# Reading an antibody interface on a Pleurotus inhibitor I9 domain

The target is an inhibitor I9 domain-containing protein from Pleurotus, possibly just one domain of it, and the binder is an antibody Fv.

Target sequence: MHVGHFIILFKPHVSLPEVKEYAKQILHQGGEITHEFDFIKGFAAALTDQSLQTLQSLRDNDIVDSIEPDQRVTTQG

Starting design: VH: EVQLVESGGGLVQPGGSLRLSCAASGFTFSNSYIHWVRQAPGKGLEWVARILIQSGLKRYADSVKGRFTISADTSKNTAYLQMNSLRAEDTAVYYCSRSEYGKPEGLDVWGQGTLVTVSS VL: DIQMTQSPSSLSASVGDRVTITCRASQDILEFLAWYQQKPGKAPKLLIYSADTLESGVPSRFSGSRSGTDFTLTISSLQPEDFATYYCQQYYLARWTFGQGTKVEIK

All structures and changes in binding described here are computational predictions, unconfirmed by measurement. Numbering runs sequentially along each chain, and residues without a VH or VL label belong to the target.

In the starting design, VL D28, L30, E31 and F32 lie along the target helix carrying K20, K24 and L27. VL Y92 spans that helix and a strand, where VL A94 pairs backbone to backbone with I33. VH R50 and R59 form salt bridges with E32 on the same strand, while CDR-H3 covers the helix's end and the loop at G30.

## Design 1: VL 92 and 93

The VL edits are Y to V at position 92 and L to V at position 93, both in CDR-L3. VL Y92 rests against A23, L27 and E36 and hydrogen-bonds to E36, while VL L93 contacts I33. The pair is predicted to be severely damaging, leaving no reliable pose. Valine is probably too short to fill one or both sites.

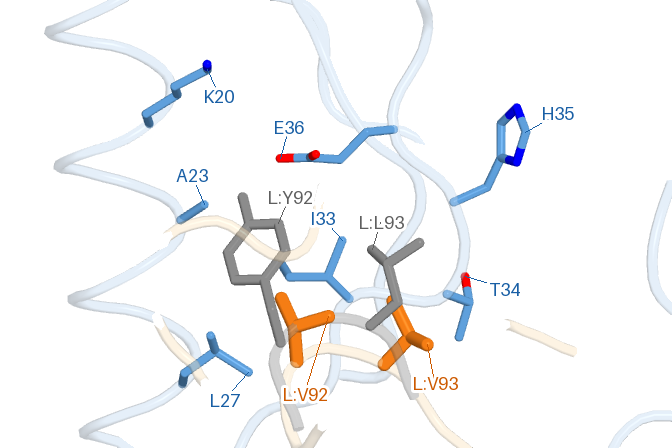
VL Y to V at 92 and L to V at 93 near L27, I33 and E36, with old side chains gray, new ones orange and target residues blue. Each close-up shows one of several predicted models, with close polar atoms joined by dashes; some don't hold up in repeat predictions, and the text doesn't count them.

## Design 2: VL 28 and 92

VL takes D to Y at position 28, whose backbone hydrogen-bonds to K20, and Y to I at position 92, between helix and strand. Predicted affinity decreases sharply, and the model cannot place the binder with confidence. Losing a negative charge beside lysine, the tyrosine's bond to E36, or both could be responsible.

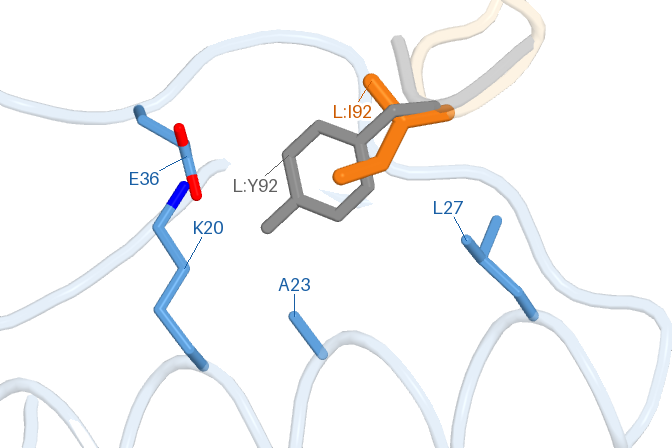
VL Y to I at 92, overlaid on the earlier pose beside A23, L27 and E36.

## Design 3: VH 102 and VL 92

G to Y at VH position 102, which grazes L27, H28 and G30, accompanies Y to N at VL position 92. The design badly underperforms in silico and has no trustworthy pose. Asparagine is polar but lacks the ring that covers A23 and L27, a plausible cause, though the added VH bulk may also matter.

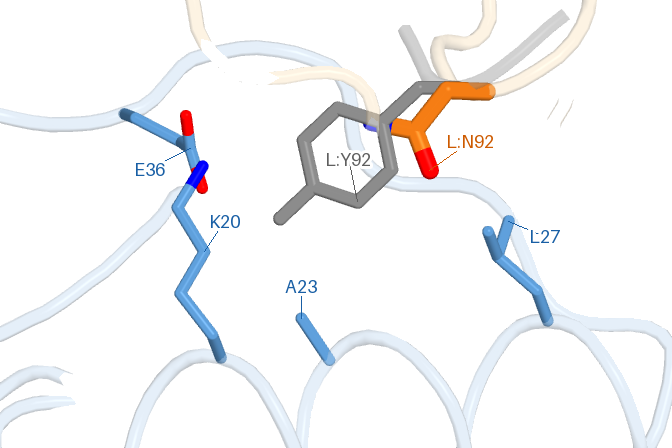
VL Y to N at 92, overlaid on the earlier pose beside A23, L27 and E36.

## Design 4: VH 52 and VL 28

Here L to N at VH position 52, lightly touching V3, joins D to S at VL position 28, against K20. This is expected to be a much weaker binder. VH N52 makes no lasting contact, and VL S28 only brushes K20. VH Y101 also leaves T48, and VL Q27 loses its hydrogen bond to E36. Removing the aspartate may loosen CDR-L1's hold.

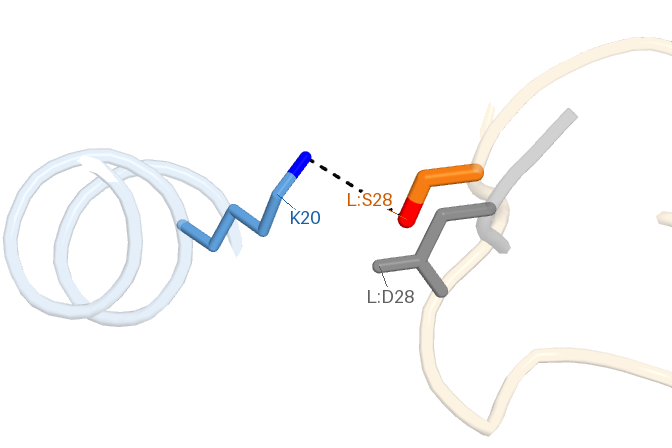
VL D to S at 28, beside K20.

## Design 5: VH 103 and VL 30

The edits are K to R at VH position 103, which has no consistent target contact, and L to I at VL position 30, against K20. Predicted affinity increases, making this the best design so far, and both edits carry forward. VL I30 still meets K20 and VH R103 stays free, so the contacts do not explain the gain.

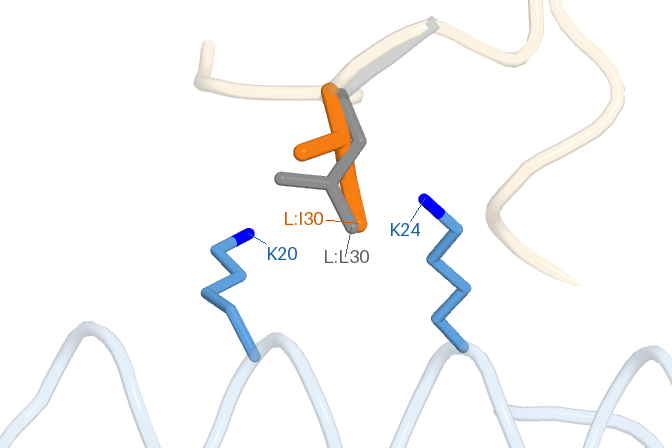
VL L to I at 30, beside K20 and K24.

## Design 6: VL 92 and 93

In VL, Y to F at position 92 removes the hydroxyl bonded to E36, and L to I at position 93 reshapes the side chain against I33. The combination is predicted to be strongly deleterious. VL F92 keeps its packing but loses the hydrogen bond, while VL I93 adds contact with E36 and VL I30 with K24. Extra nonpolar contact may be a poor substitute for a partner to that carboxylate.

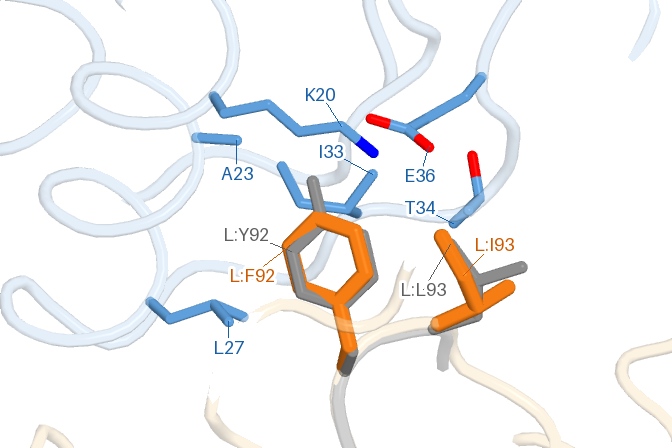
VL Y to F at 92 and L to I at 93, near L27, I33 and E36.

## Design 7: VH 59 and 105

VH receives R to S at position 59, which forms a salt bridge with E32, and E to N at position 105, which has no regular target contact. The pair is predicted to be advantageous, and both edits enter the best design so far. VH S59 hydrogen-bonds to E32, VH S55 reaches M1, and VH L57 settles against E32 and A46. The smaller serine may let CDR-H2 approach more closely, although its effect is not isolated.

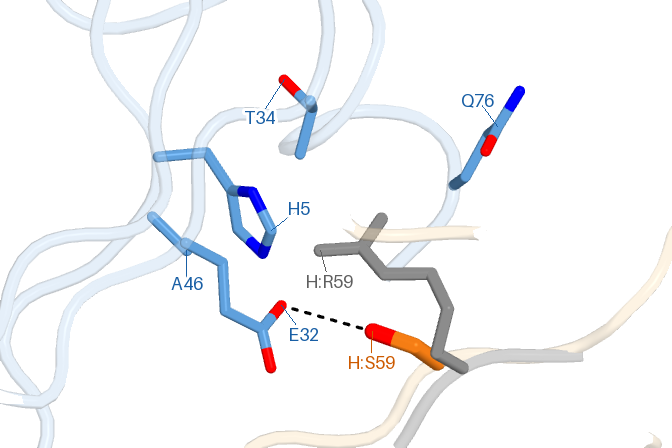
VH R to S at 59, near H5, E32 and A46.

## Design 8: VH 56 and 59

G to D at VH position 56, with no persistent target contact, comes with S to R at VH position 59, the hydrogen-bond partner of E32. Predicted affinity decreases, so the serine stays. The salt bridge returns and VH Y60 meets Q76, but arginine's bulk or the loss of a flexible glycine may outweigh these gains.

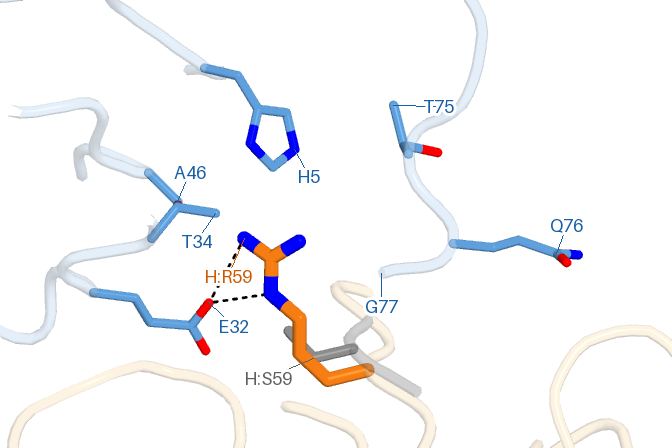
VH S to R at 59, near E32, T34 and Q76.

## Design 9: VH 52 and VL 32

This design pairs L to F at VH position 52, now skimming G30, with F to Y at VL position 32, against K24 and L27. It underperforms in silico by a wide margin. VH F52 finds no stable contact, and VL Y32 trades K24 for a hydrogen bond to H28. VH Y33 loses its bond to G30 and VH P104 leaves H28, suggesting that added bulk disturbs the fit around the helix's end.

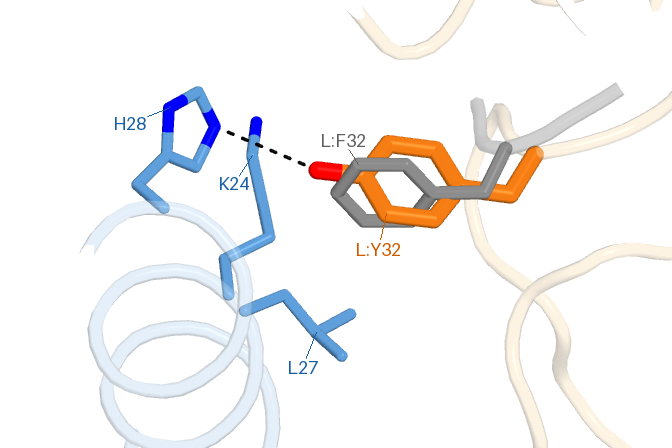
VL F to Y at 32, beside K24, L27 and H28.

## Design 10: VH 54 and 58

The VH edits are Q to T at position 54, which just reaches M1, and K to I at position 58, which lacks a sustained contact. They are predicted to be neutral and are not kept. Contacts scarcely change, as might be expected at the interface's edge.

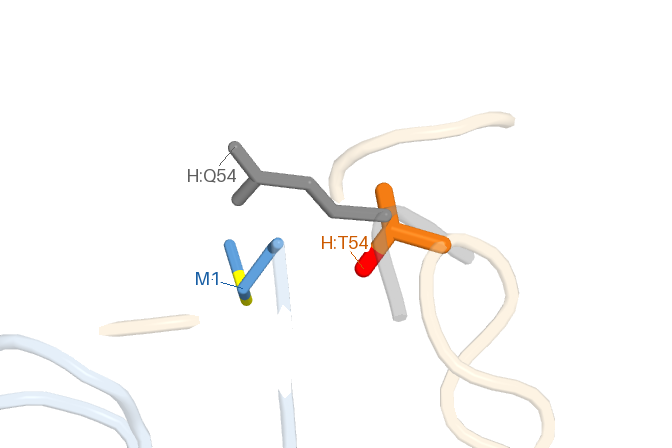
VH Q to T at 54, beside M1.

## Design 11: VL 30 and 93

VL takes I to L at position 30, against K20, and L to I at position 93, against I33. A much weaker binder is expected. VL L30 adds K24, VL I93 adds E36, and VH R50 packs against E32. However, VL D28 loses its backbone bond to K20, VH S55 leaves M1, and VH L57 leaves E32. Side-chain branching seems to affect how the whole Fv sits.

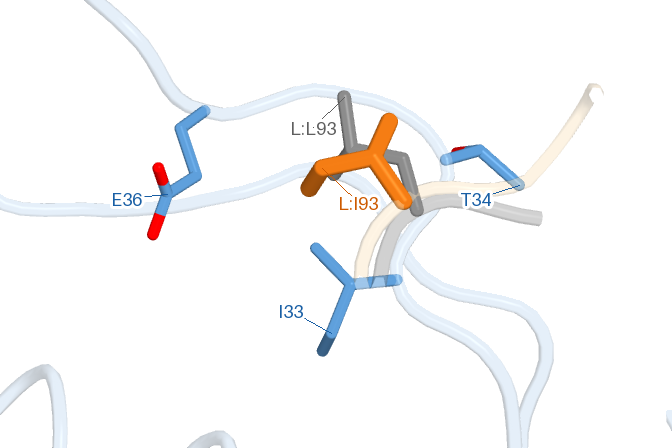
VL L to I at 93, beside I33, T34 and E36.

## Design 12: VH 33 and VL 28

Y to W at VH position 33, which hydrogen-bonds to the G30 backbone, is combined with D to L at VL position 28, against K20. Predicted affinity decreases steeply, and no dependable pose emerges. Tryptophan may crowd the target loop, while leucine offers lysine no complementary charge.

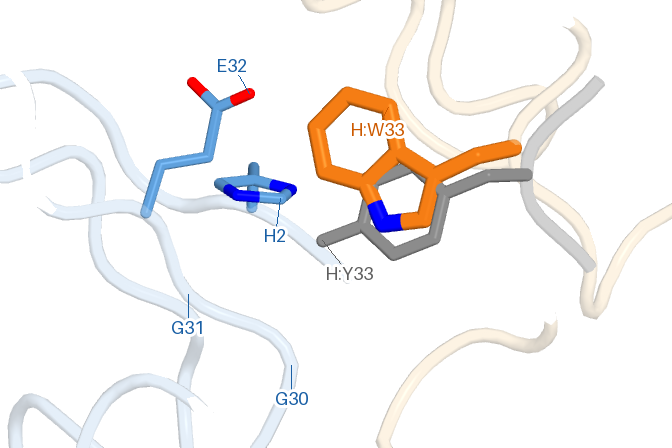
VH Y to W at 33, near G30, G31 and E32.

## Design 13: VH 33

The only edit is Y to R at VH position 33, the partner of the G30 backbone. It is predicted to be deleterious. VH R33 keeps that bond and gains a salt bridge with E32, but the pose shifts. VH L52 and Y101 pick up contacts at the target's N-terminus, while VH S55 loses M1 and VH L57 loses E32 and A46. The new charge pair apparently comes at the expense of CDR-H2's fit.

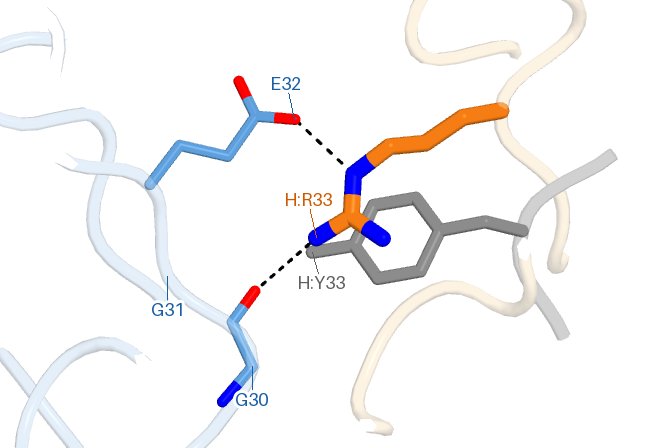
VH Y to R at 33, beside G30, G31 and E32.

## Design 14: VH 50 and VL 94

R to N at VH position 50, salt-bridged to E32, joins A to H at VL position 94, which lies along E32, I33 and T34. The design underperforms in silico. VL H94 preserves the strand contacts and VH S55 gains V3, but VH N50 hardly reaches E32. The missing salt bridge is the likelier cause.

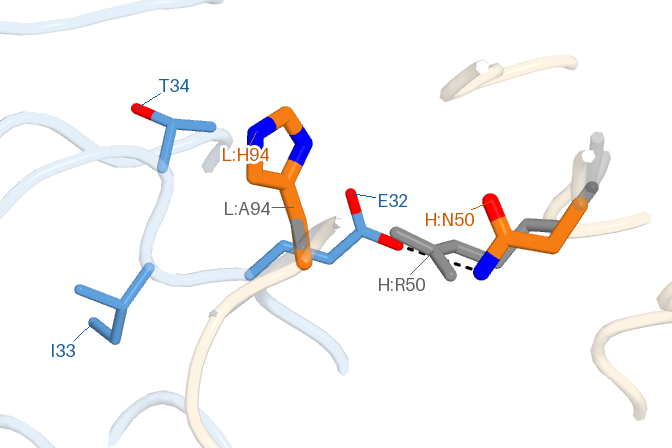
VL A to H at 94 and VH R to N at 50, beside E32, I33 and T34.

## Design 15: VH 59 and VL 92

The edits are S to G at VH position 59, bonded to E32, and Y to S at VL position 92, bonded to E36. They are predicted to be highly damaging, and the pose is uncertain. Glycine has no hydroxyl, and serine's probably falls short of E36.

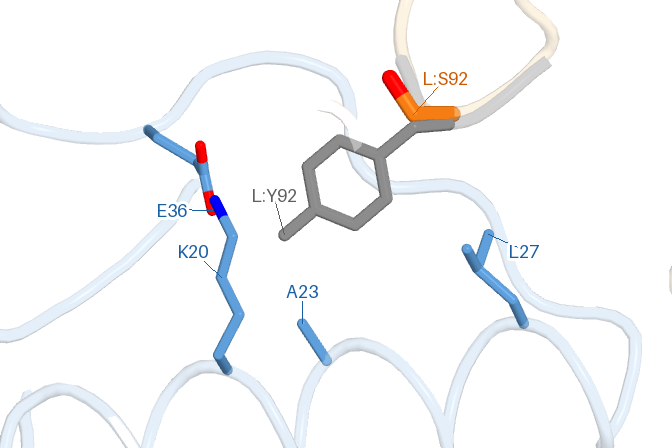
VL Y to S at 92, overlaid on the earlier pose beside A23, L27 and E36.

## Design 16: VH 55 and VL 92

S to D at VH position 55, against M1, accompanies Y to A at VL position 92, against A23, L27 and E36. Predicted affinity decreases greatly, with no convincing pose. Alanine would leave the ring's space empty, and aspartate may suit the methionine side chain poorly.

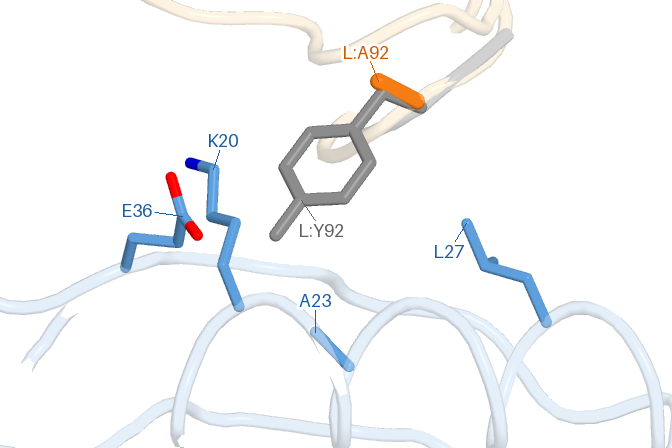
VL Y to A at 92, overlaid on the earlier pose beside A23, L27 and E36.

## Design 17: VH 55 and VL 93

S to G at VH position 55, against M1, comes with L to R at VL position 93, against I33. This is expected to be a far weaker binder, and its placement is unresolved. A long, charged side chain is probably a poor match for I33, though the glycine may contribute.

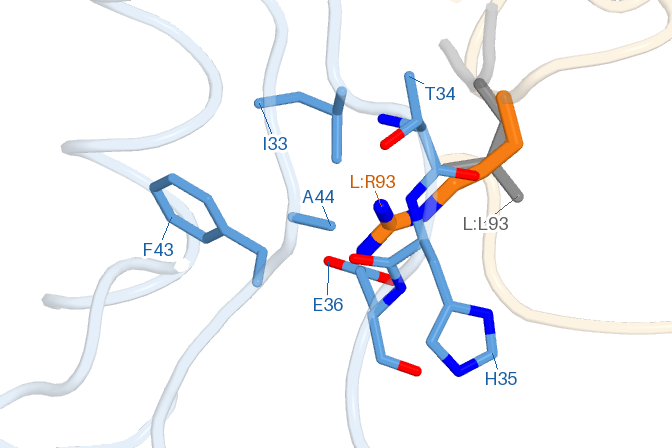
VL L to R at 93, overlaid on the earlier pose near I33, E36 and F43.

## Design 18: VH 102

The single edit is G to I at VH position 102, in faint contact with H28. It is predicted to be beneficial and is kept. VH I102 packs against Q29, VH S55 gains V3, and VH Y33 switches its hydrogen bond from G30 to E32. Isoleucine likely fills unused space at the helix's end.

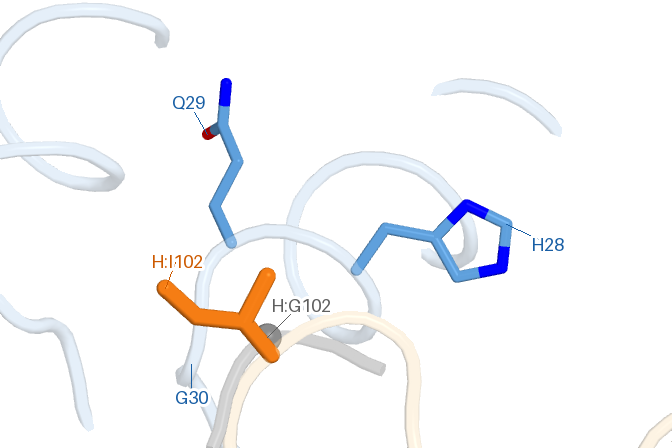
VH G to I at 102, beside H28, Q29 and G30.

## What this target wants from a binder

Design 18 is the best overall, with a confidently modelled interface and predicted binding far stronger than the start. It carries VH S59, I102, R103 and N105, together with VL I30.

Final design: VH: EVQLVESGGGLVQPGGSLRLSCAASGFTFSNSYIHWVRQAPGKGLEWVARILIQSGLKSYADSVKGRFTISADTSKNTAYLQMNSLRAEDTAVYYCSRSEYIRPNGLDVWGQGTLVTVSS VL: DIQMTQSPSSLSASVGDRVTITCRASQDIIEFLAWYQQKPGKAPKLLIYSADTLESGVPSRFSGSRSGTDFTLTISSLQPEDFATYYCQQYYLARWTFGQGTKVEIK

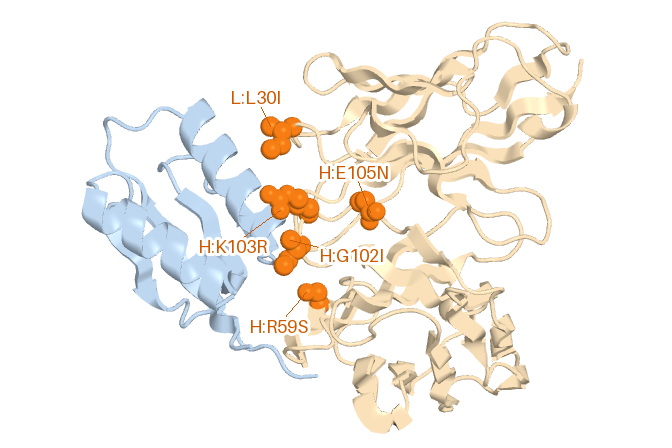
The final complex, with the target pale blue, the binder pale orange and side chains that differ from the start as orange spheres.

Between helix and strand, the predictions favor VL Y92, whose ring covers A23 and L27 and whose hydroxyl bonds to E36 and, in the final model, K20. They favor VL L93 against I33, with VL A94 pairing to the strand's backbone. Along the helix, they favor acidic VL D28 and E31 beside the lysines, and nonpolar VL I30 and F32. Every replacement at VL 28, 92 or 93 comes with a large predicted loss, though always alongside another edit.

Around E32, the predictions favor a salt bridge from VH R50 and neutral hydrogen-bond donors at VH Y33 and S59, with VH S55 and L57 lying close against M1, V3 and A46. At Q29, they favor the branched, nonpolar VH I102.

They weigh against shrinking VL 92, losing its hydroxyl, removing the charge at VL 28, replacing VL L93, or adding arginines around E32. In these models, a new salt bridge or hydrogen bond can still accompany weaker binding when the surrounding fit suffers.